How a three-helix minibinder meets an EAL domain, one edit at a time

The target is an EAL domain-containing protein from Escherichia coli, and the binder is a 93-residue minibinder. Everything here, structures and outcomes alike, is computed; none of it has been measured in an assay.

Target sequence: MKHEFISTDRLSLALSNGEFEPYIQPIVSASDLRLLGVELLVRWHIPTGEIIPPAYFINHADSAGLLSPLTVKILNRTVDRLSEIKAMLPCDFRMAVNVTP

Starting design: MSKEELKARLRELRAETDALKREIDELAKSGRGLTPEERKLFDNALRNAERIFEEAEEIEAEGKDLSPEEIQNMINQAIFYIRIIKIGLAILQ

A model of the two together, with the target as the first chain:
Amino acid sequence: MKHEFISTDRLSLALSNGEFEPYIQPIVSASDLRLLGVELLVRWHIPTGEIIPPAYFINHADSAGLLSPLTVKILNRTVDRLSEIKAMLPCDFRMAVNVTP
Amino acid sequence: MSKEELKARLRELRAETDALKREIDELAKSGRGLTPEERKLFDNALRNAERIFEEAEEIEAEGKDLSPEEIQNMINQAIFYIRIIKIGLAILQ
Repeated sequence: MKHEFISTDRLSLALSNGEFEPYIQPIVSASDLRLLGVELLVRWHIPTGEIIPPAYFINHADSAGLLSPLTVKILNRTVDRLSEIKAMLPCDFRMAVNVTP
Repeated sequence: MSKEELKARLRELRAETDALKREIDELAKSGRGLTPEERKLFDNALRNAERIFEEAEEIEAEGKDLSPEEIQNMINQAIFYIRIIKIGLAILQ
């Protein structure tokens, strides 16, 4: 749900507080449903428990000059989480040959 | 892909990682340099990719062979870190 106007100060605080989380989605071929790779997405987890998708904040973050530091923080968290992901990536890519030929 | 083709792919990824390391070094020397978080990103991604390549070399030095599945898993993981580096370079240039 969209909240009221999001200030640059609120976005900066959210960035400092680690409120943005990486999400990884598979990319598949439309023609044969073959797994082509993954897409890195961001979600904003505000303290009330609400999860806000990028449509509600990404343009404002860009306008505020925060898109690059946001992306760097997300990439760092993604690198740190490969141990959680790598069992999926190696197995998913190989099983995608079996599931998504 | 044959086992030998997979091994060649892994060597190509190592060469690509080395080239990216040089790009990062040049970015760090130009302009404003790198922030601490940007340095952390590249250092983390590089270290993890290099660990994969070093592990593969150590196994071969011991006279053991990697299975095609093991090599493919190493390739997939290396590509993940290389992609992270490339995205980082793209947003900082």

The starting design meets the target mainly through its helices 2 and 3. On helix 2, Glu37 forms a salt bridge with the target's Lys73, its backbone hydrogen-bonds to the target's Asn76, and Leu41 rests on the target's Leu75 and Asn76. On helix 3, Phe80, Tyr81, Ile84, Ile87 and Ile91 cover a mostly greasy patch that includes the target's Leu75, Val79 and Leu82. Each variant below is compared with the running best, which changes only when a variant beats it.

With methionine in place of Leu41 and tyrosine in place of Pro68, is binding to the target tightened or loosened?

Prediction: loosened, by the look of it, so the starting design remains the running best. Met41 keeps Leu41's contacts with the target's Leu75 and Asn76 and even adds Val72. Residue 68, on helix 3, has no steady target contact before or after. The contacts don't explain the loss, and the two edits can't be separated.

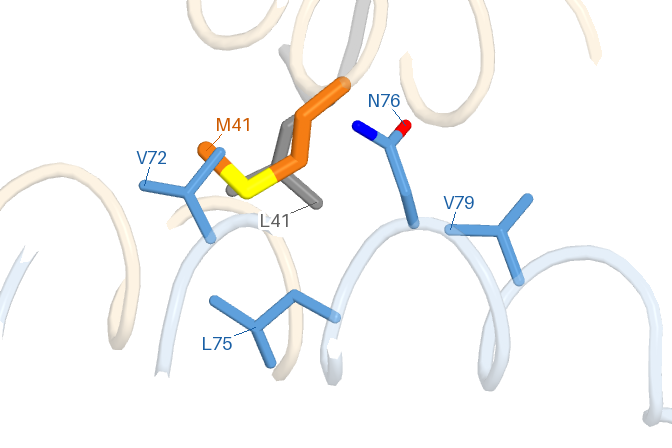
Methionine in place of Leu41, with the target's Val72, Leu75, Asn76 and Val79; the old side chain is gray, the new one orange and the target's residues blue. Dashes in these pictures mark polar contacts in a single prediction; only those that persist from model to model count as bonds in the text.

Compare the variant with leucine in place of Asn73 and serine in place of Tyr81 with the running best: which binds the target more tightly?

Prediction: the running best does, and it stays. On helix 3, Tyr81 lies against the target's Val79 and Leu82, while Ser81 has no steady contact. Leu73 picks up the target's Ala87, but Ile84 loses Leu75. A likely reason is that serine is too small to replace tyrosine's broad ring, though the edits came as a pair.

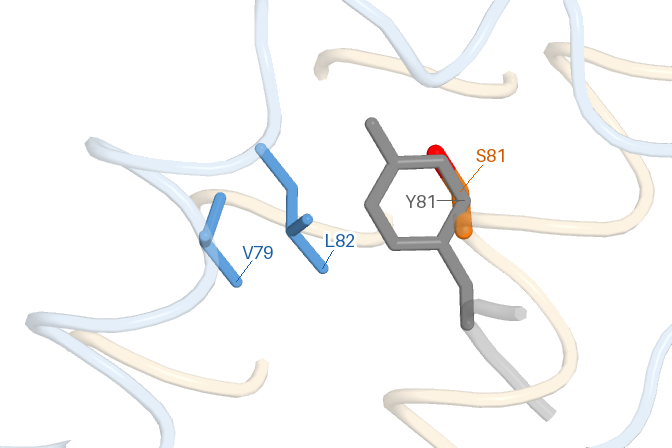
Serine in place of Tyr81, with the target's Val79 and Leu82.

Should lysine in place of Glu37 and aspartate in place of Gln77 go into the affinity-maturation round?

Prediction: no; together they seem to undermine binding badly, and the running best is unchanged. Glu37 had paired with the target's Lys73, and Gln77 had rested on the target's Lys86. The variant yields no bound arrangement reliable enough to read contacts from. Placing a positive lysine near the positive Lys73 probably hurts, but the share due to Asp77 is unknown.

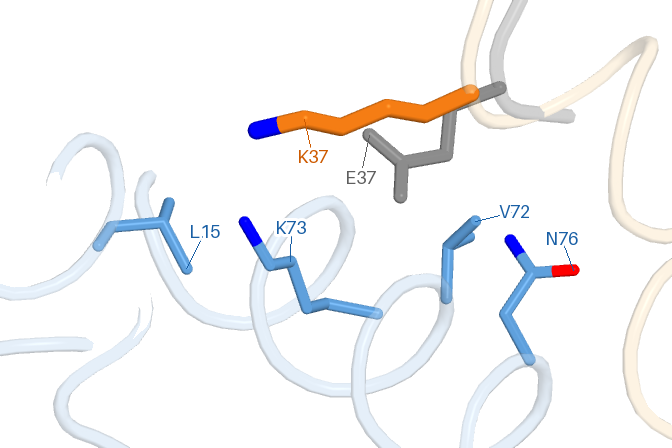
Lysine in place of Glu37, with the target's Leu15, Val72, Lys73 and Asn76.

Is the variant with leucine in place of Phe80 an improvement over the running best for binding the target?

Prediction: no, it's on par, and the running best is kept. Phe80, on helix 3, touches the target's Thr78 and Leu82. Leu80 keeps Leu82 and trades Thr78 for Met95, while nearby Ile84 also lets go of Thr78. Both side chains are greasy, which may be why the swap costs so little.

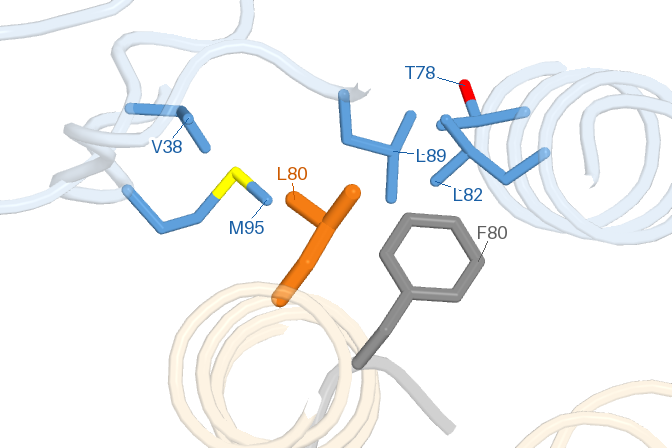
Leucine in place of Phe80, with the target's Val38, Thr78, Leu82, Leu89 and Met95.

Describe how the variant with methionine in place of Glu37 and glycine in place of Gln72 binds the target compared with the running best.

Prediction: it binds far more weakly, and the running best stays. Met37 still reaches the target's Val72 and Asn76, and its backbone hydrogen bond to Asn76 survives, but the salt bridge with Lys73 is gone. Gly72 only grazes the target's Cys91. Losing the negative charge is a plausible cause, though the glycine may contribute too.

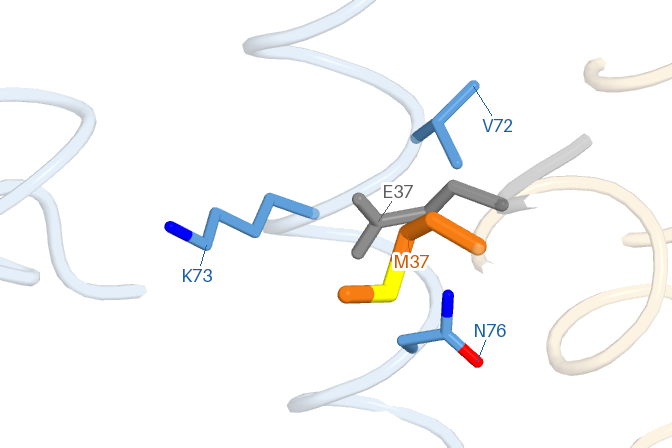
Methionine in place of Glu37, with the target's Val72, Lys73 and Asn76.

With isoleucine in place of Glu37 and phenylalanine in place of Asn73, is binding to the target tightened or loosened?

Prediction: loosened, and by a wide margin; the running best holds. The binding pose is too uncertain to say what either new side chain touches. Isoleucine, like methionine, cannot form the salt bridge with the target's Lys73, which is one likely reason. Phe73 came along with it, so the blame can't be assigned.

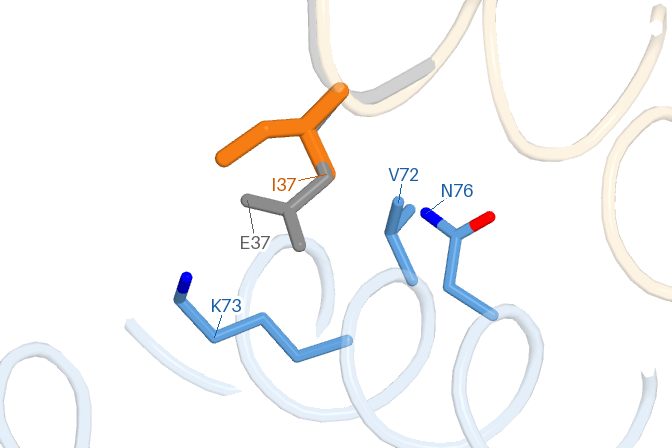
Isoleucine in place of Glu37, laid onto the earlier design's pose, with the target's Val72, Lys73 and Asn76.

Compare the variant with methionine in place of Asn76 and alanine in place of Gly88 with the running best: which binds the target more tightly?

Prediction: the variant does, and it becomes the new running best. The binder's Asn76, on helix 3, had only grazed the target's Leu89 and Pro90; Met76 settles against Lys86, Leu89 and Phe93. Residue 88 touches the target's Leu75 only lightly either way. The longer, greasier methionine is the likelier source of the gain, but the pair was not split.

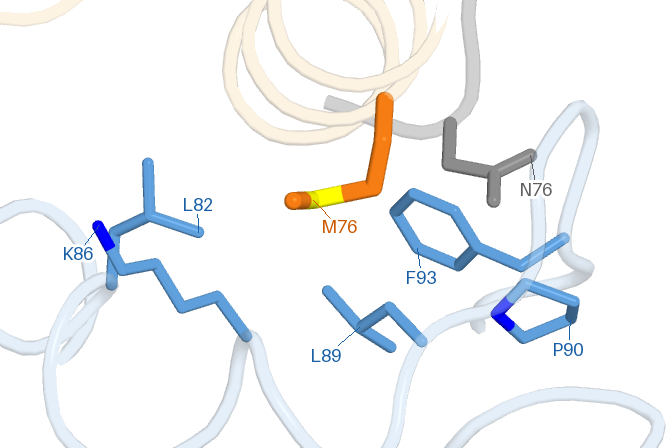
Methionine in place of the binder's Asn76, with the target's Leu82, Lys86, Leu89, Pro90 and Phe93.

Should methionine in place of Ala88 go into the affinity-maturation round?

Prediction: no; it seems to undermine binding severely, and the running best stays. Ala88 lies lightly against the target's Leu75 on helix 3. With Met88 the modelled complex loses its dependable pose. This is a single edit, so the loss belongs to it, and the probable reason is size: a long side chain where a small one fits.

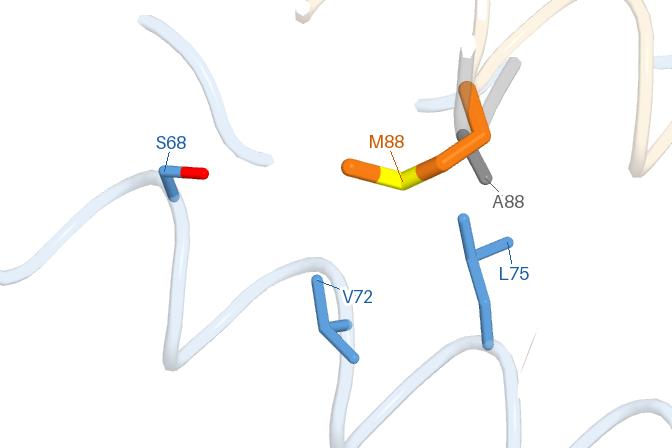
Methionine in place of Ala88, with the target's Ser68, Val72 and Leu75.

Is the variant with methionine in place of Phe80 an improvement over the running best for binding the target?

Prediction: no, it's a step backward, and the running best remains. In this design Phe80 reaches the target's Thr78, Val79, Leu82, Ile85, Phe93 and Met95; Met80 keeps only Leu82 and Phe93. Tyr81 gains a hydrogen bond to the backbone of the target's Ser83, but Met76 loses Lys86 and Ile75 loses Cys91. The narrower methionine probably covers less of the greasy patch.

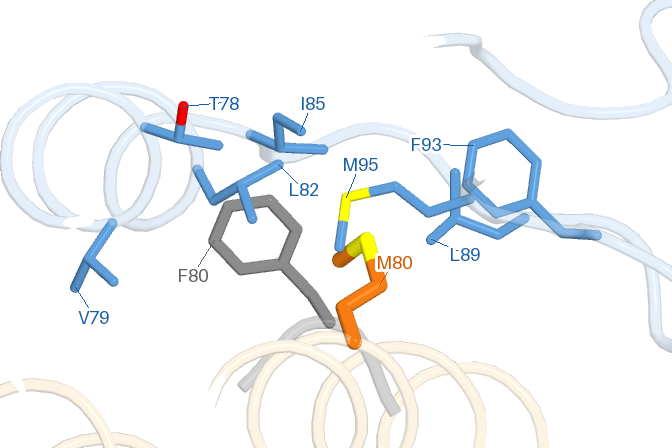
Methionine in place of Phe80, with the target's Thr78, Val79, Leu82, Ile85, Leu89, Phe93 and Met95.

Describe how the variant with aspartate in place of Glu37 binds the target compared with the running best.

Prediction: it binds more tightly, and it is carried forward as the new running best. Asp37 keeps the salt bridge with the target's Lys73 and the backbone hydrogen bond to Asn76, giving up only the contact with Val72. The retained negative charge fits with Lys73, but the contacts don't show why the shorter acid does better.

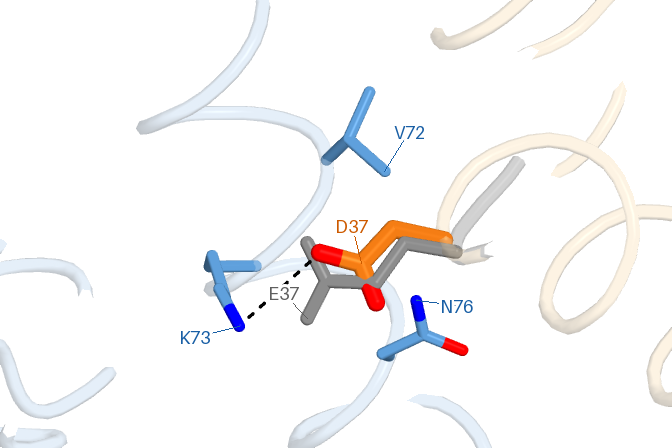
Aspartate in place of Glu37, with the target's Val72, Lys73 and Asn76.

With histidine in place of Tyr81, is binding to the target tightened or loosened?

Prediction: loosened, by the look of it, so the running best is unchanged. Tyr81 rests firmly on the target's Val79 and Leu82, and His81 merely brushes them. On helix 2, Leu41 and Asn44 lose Val79, and Asn44 also loses a hydrogen bond to Asp80. Histidine's smaller, more polar ring is probably a poorer cover for these greasy residues.

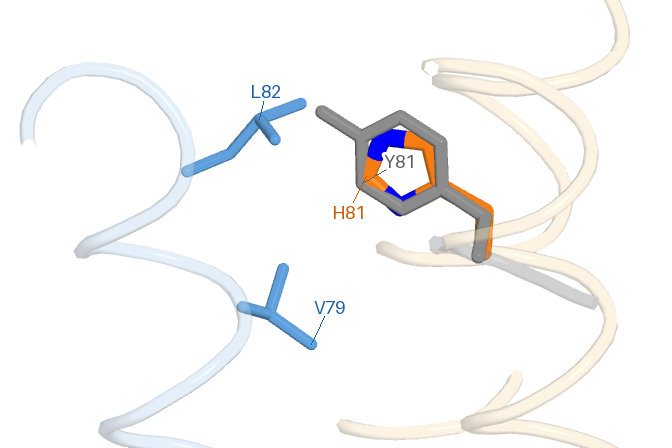
Histidine in place of Tyr81, with the target's Val79 and Leu82.

Compare the variant with asparagine in place of Ala88 with the running best: which binds the target more tightly?

Prediction: the running best does, by a large margin, and it stays. Ala88 makes only a light contact with the target's Leu75, yet with Asn88 no trustworthy pose emerges. Asparagine is both larger and more polar than alanine, and either property could be at fault beside a leucine.

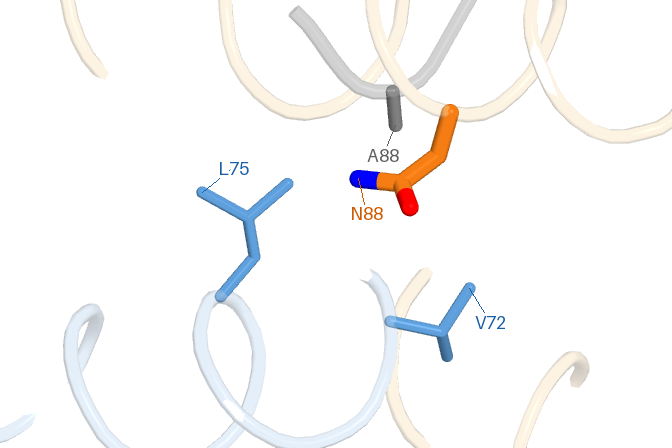
Asparagine in place of Ala88, with the target's Val72 and Leu75.

Should arginine in place of Lys40 and valine in place of Gln77 go into the affinity-maturation round?

Prediction: yes; together they seem to boost binding, and the variant becomes the new running best. Lys40, on helix 2, had rested on the target's Asn76; Arg40 hydrogen-bonds to Asn76 and forms a salt bridge with Asp80. Val77 only skims the target's Leu82 and Lys86, where Gln77 had sat against Leu82. The new charge pair is the likelier help, though valine's part isn't isolated.

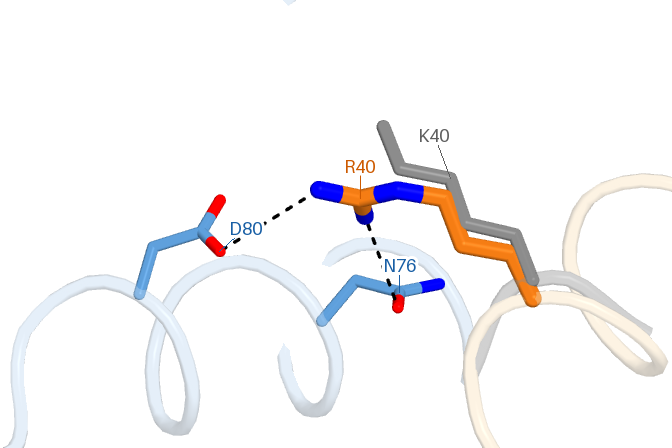
Arginine in place of Lys40, with the target's Asn76 and Asp80.

Is the variant with tyrosine in place of Leu41 and aspartate in place of Ile87 an improvement over the running best for binding the target?

Prediction: no, it's a long step backward, and the running best stays. Leu41 touches the target's Leu75 and Asn76, while Ile87 sits among Leu75, Met95, Ala96 and Val97. The variant has no pose firm enough to interpret. A charged aspartate in that greasy setting is a likely culprit, but Tyr41 can't be cleared.

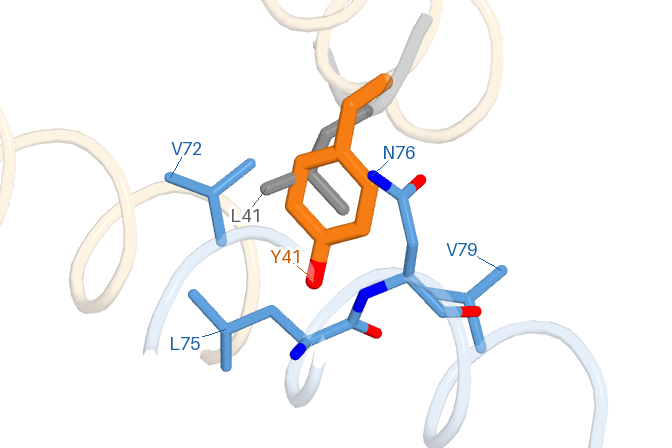
Tyrosine in place of Leu41, laid onto the earlier design's pose, with the target's Val72, Leu75, Asn76 and Val79.

Describe how the variant with aspartate in place of Asn73 and phenylalanine in place of Ala88 binds the target compared with the running best.

Prediction: it binds much more weakly, and the running best is kept. Asn73 had grazed the target's Lys86 and Ala88 the target's Leu75; now neither position can be placed with confidence. Phe88 is far bulkier than alanine, which probably matters, although Asp73 changed at the same time.

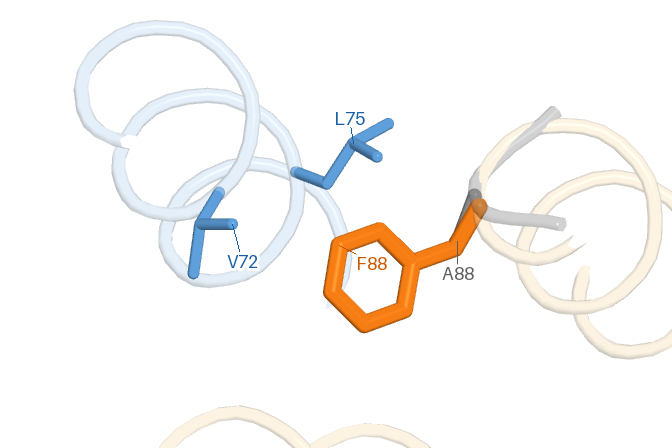
Phenylalanine in place of Ala88, with the target's Val72 and Leu75.

With glutamate in place of Asp37 and isoleucine in place of Arg40, is binding to the target tightened or loosened?

Prediction: loosened, and heavily; the running best stands. Glu37 keeps the salt bridge with the target's Lys73 and the backbone hydrogen bond to Asn76. Ile40 only brushes Asn76 and loses the salt bridge with Asp80, and on helix 3 Gln72 and Met76 drop Cys91. Isoleucine has no charge to offer Asp80, a probable part of the loss, but the two edits share it.

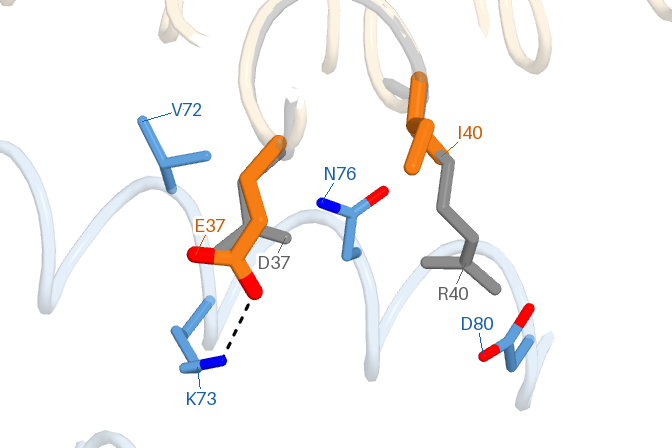
Glutamate in place of Asp37 and isoleucine in place of Arg40, with the target's Val72, Lys73, Asn76 and Asp80.

Compare the variant with aspartate in place of Glu38 and leucine in place of Ile79 with the running best: which binds the target more tightly?

Prediction: the running best does, by a wide margin, and it remains in place. Glu38 rests on the target's Val72, which the shorter Asp38 barely reaches. Leu79 keeps Ile79's contacts with the target's Asp92 and Phe93, and Arg83 even gains Phe93. These modest shifts don't account for so large a drop, and the pair leaves its source open.

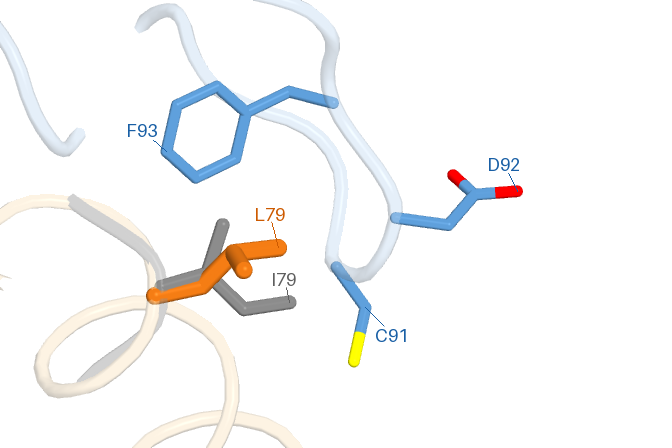
Leucine in place of Ile79, with the target's Cys91, Asp92 and Phe93.

The overall best is therefore the variant that brought in Arg40 and Val77, on top of Met76, Ala88 and Asp37. It is predicted to bind far better than the starting design, with a confident modelled interface.

Final design: MSKEELKARLRELRAETDALKREIDELAKSGRGLTPDERRLFDNALRNAERIFEEAEEIEAEGKDLSPEEIQNMIMVAIFYIRIIKIALAILQ

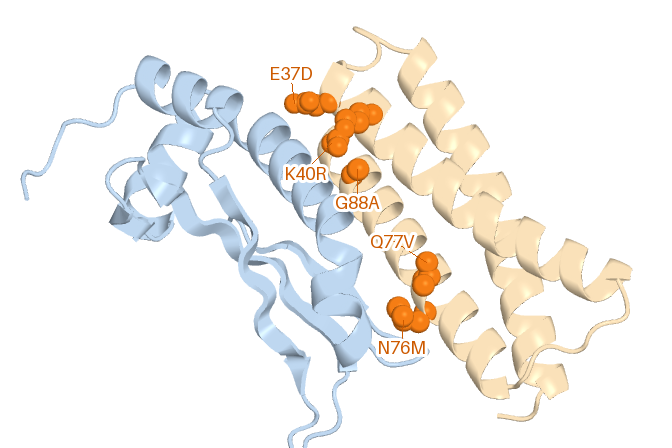
The whole final complex, with the target in pale blue, the binder in pale orange and the side chains that differ from the start as orange spheres.

What does this target want from a binder? On helix 2, the predictions favor an acid at position 37, facing the target's Lys73. Aspartate beats glutamate in the one direct comparison, and the lysine, methionine and isoleucine variants all fall far behind, each with a second edit. Position 40 seems to suit arginine, which can pair with the target's Asp80, though it was never tested alone. Leu41 and Glu38 look best left as they are, with less certainty, because their replacements always came in pairs.

On helix 3, the predictions favor broad, greasy cover. Position 80 wants a large hydrophobic side chain: leucine matches phenylalanine in the starting design, while methionine falls short in a later one. Position 81 favors tyrosine over histidine and probably over serine. Position 76 appears to reward methionine, which reaches the target's Leu89 and Phe93. Ile87 sits in greasy surroundings, where a charge is a risk.

Position 88 calls for something small. Alanine is in the best design, while methionine and asparagine each cost a great deal on their own, and phenylalanine does no better in a pair. The things to avoid, then, are bulk at 88, the loss of negative charge at 37, and small or polar replacements at 81.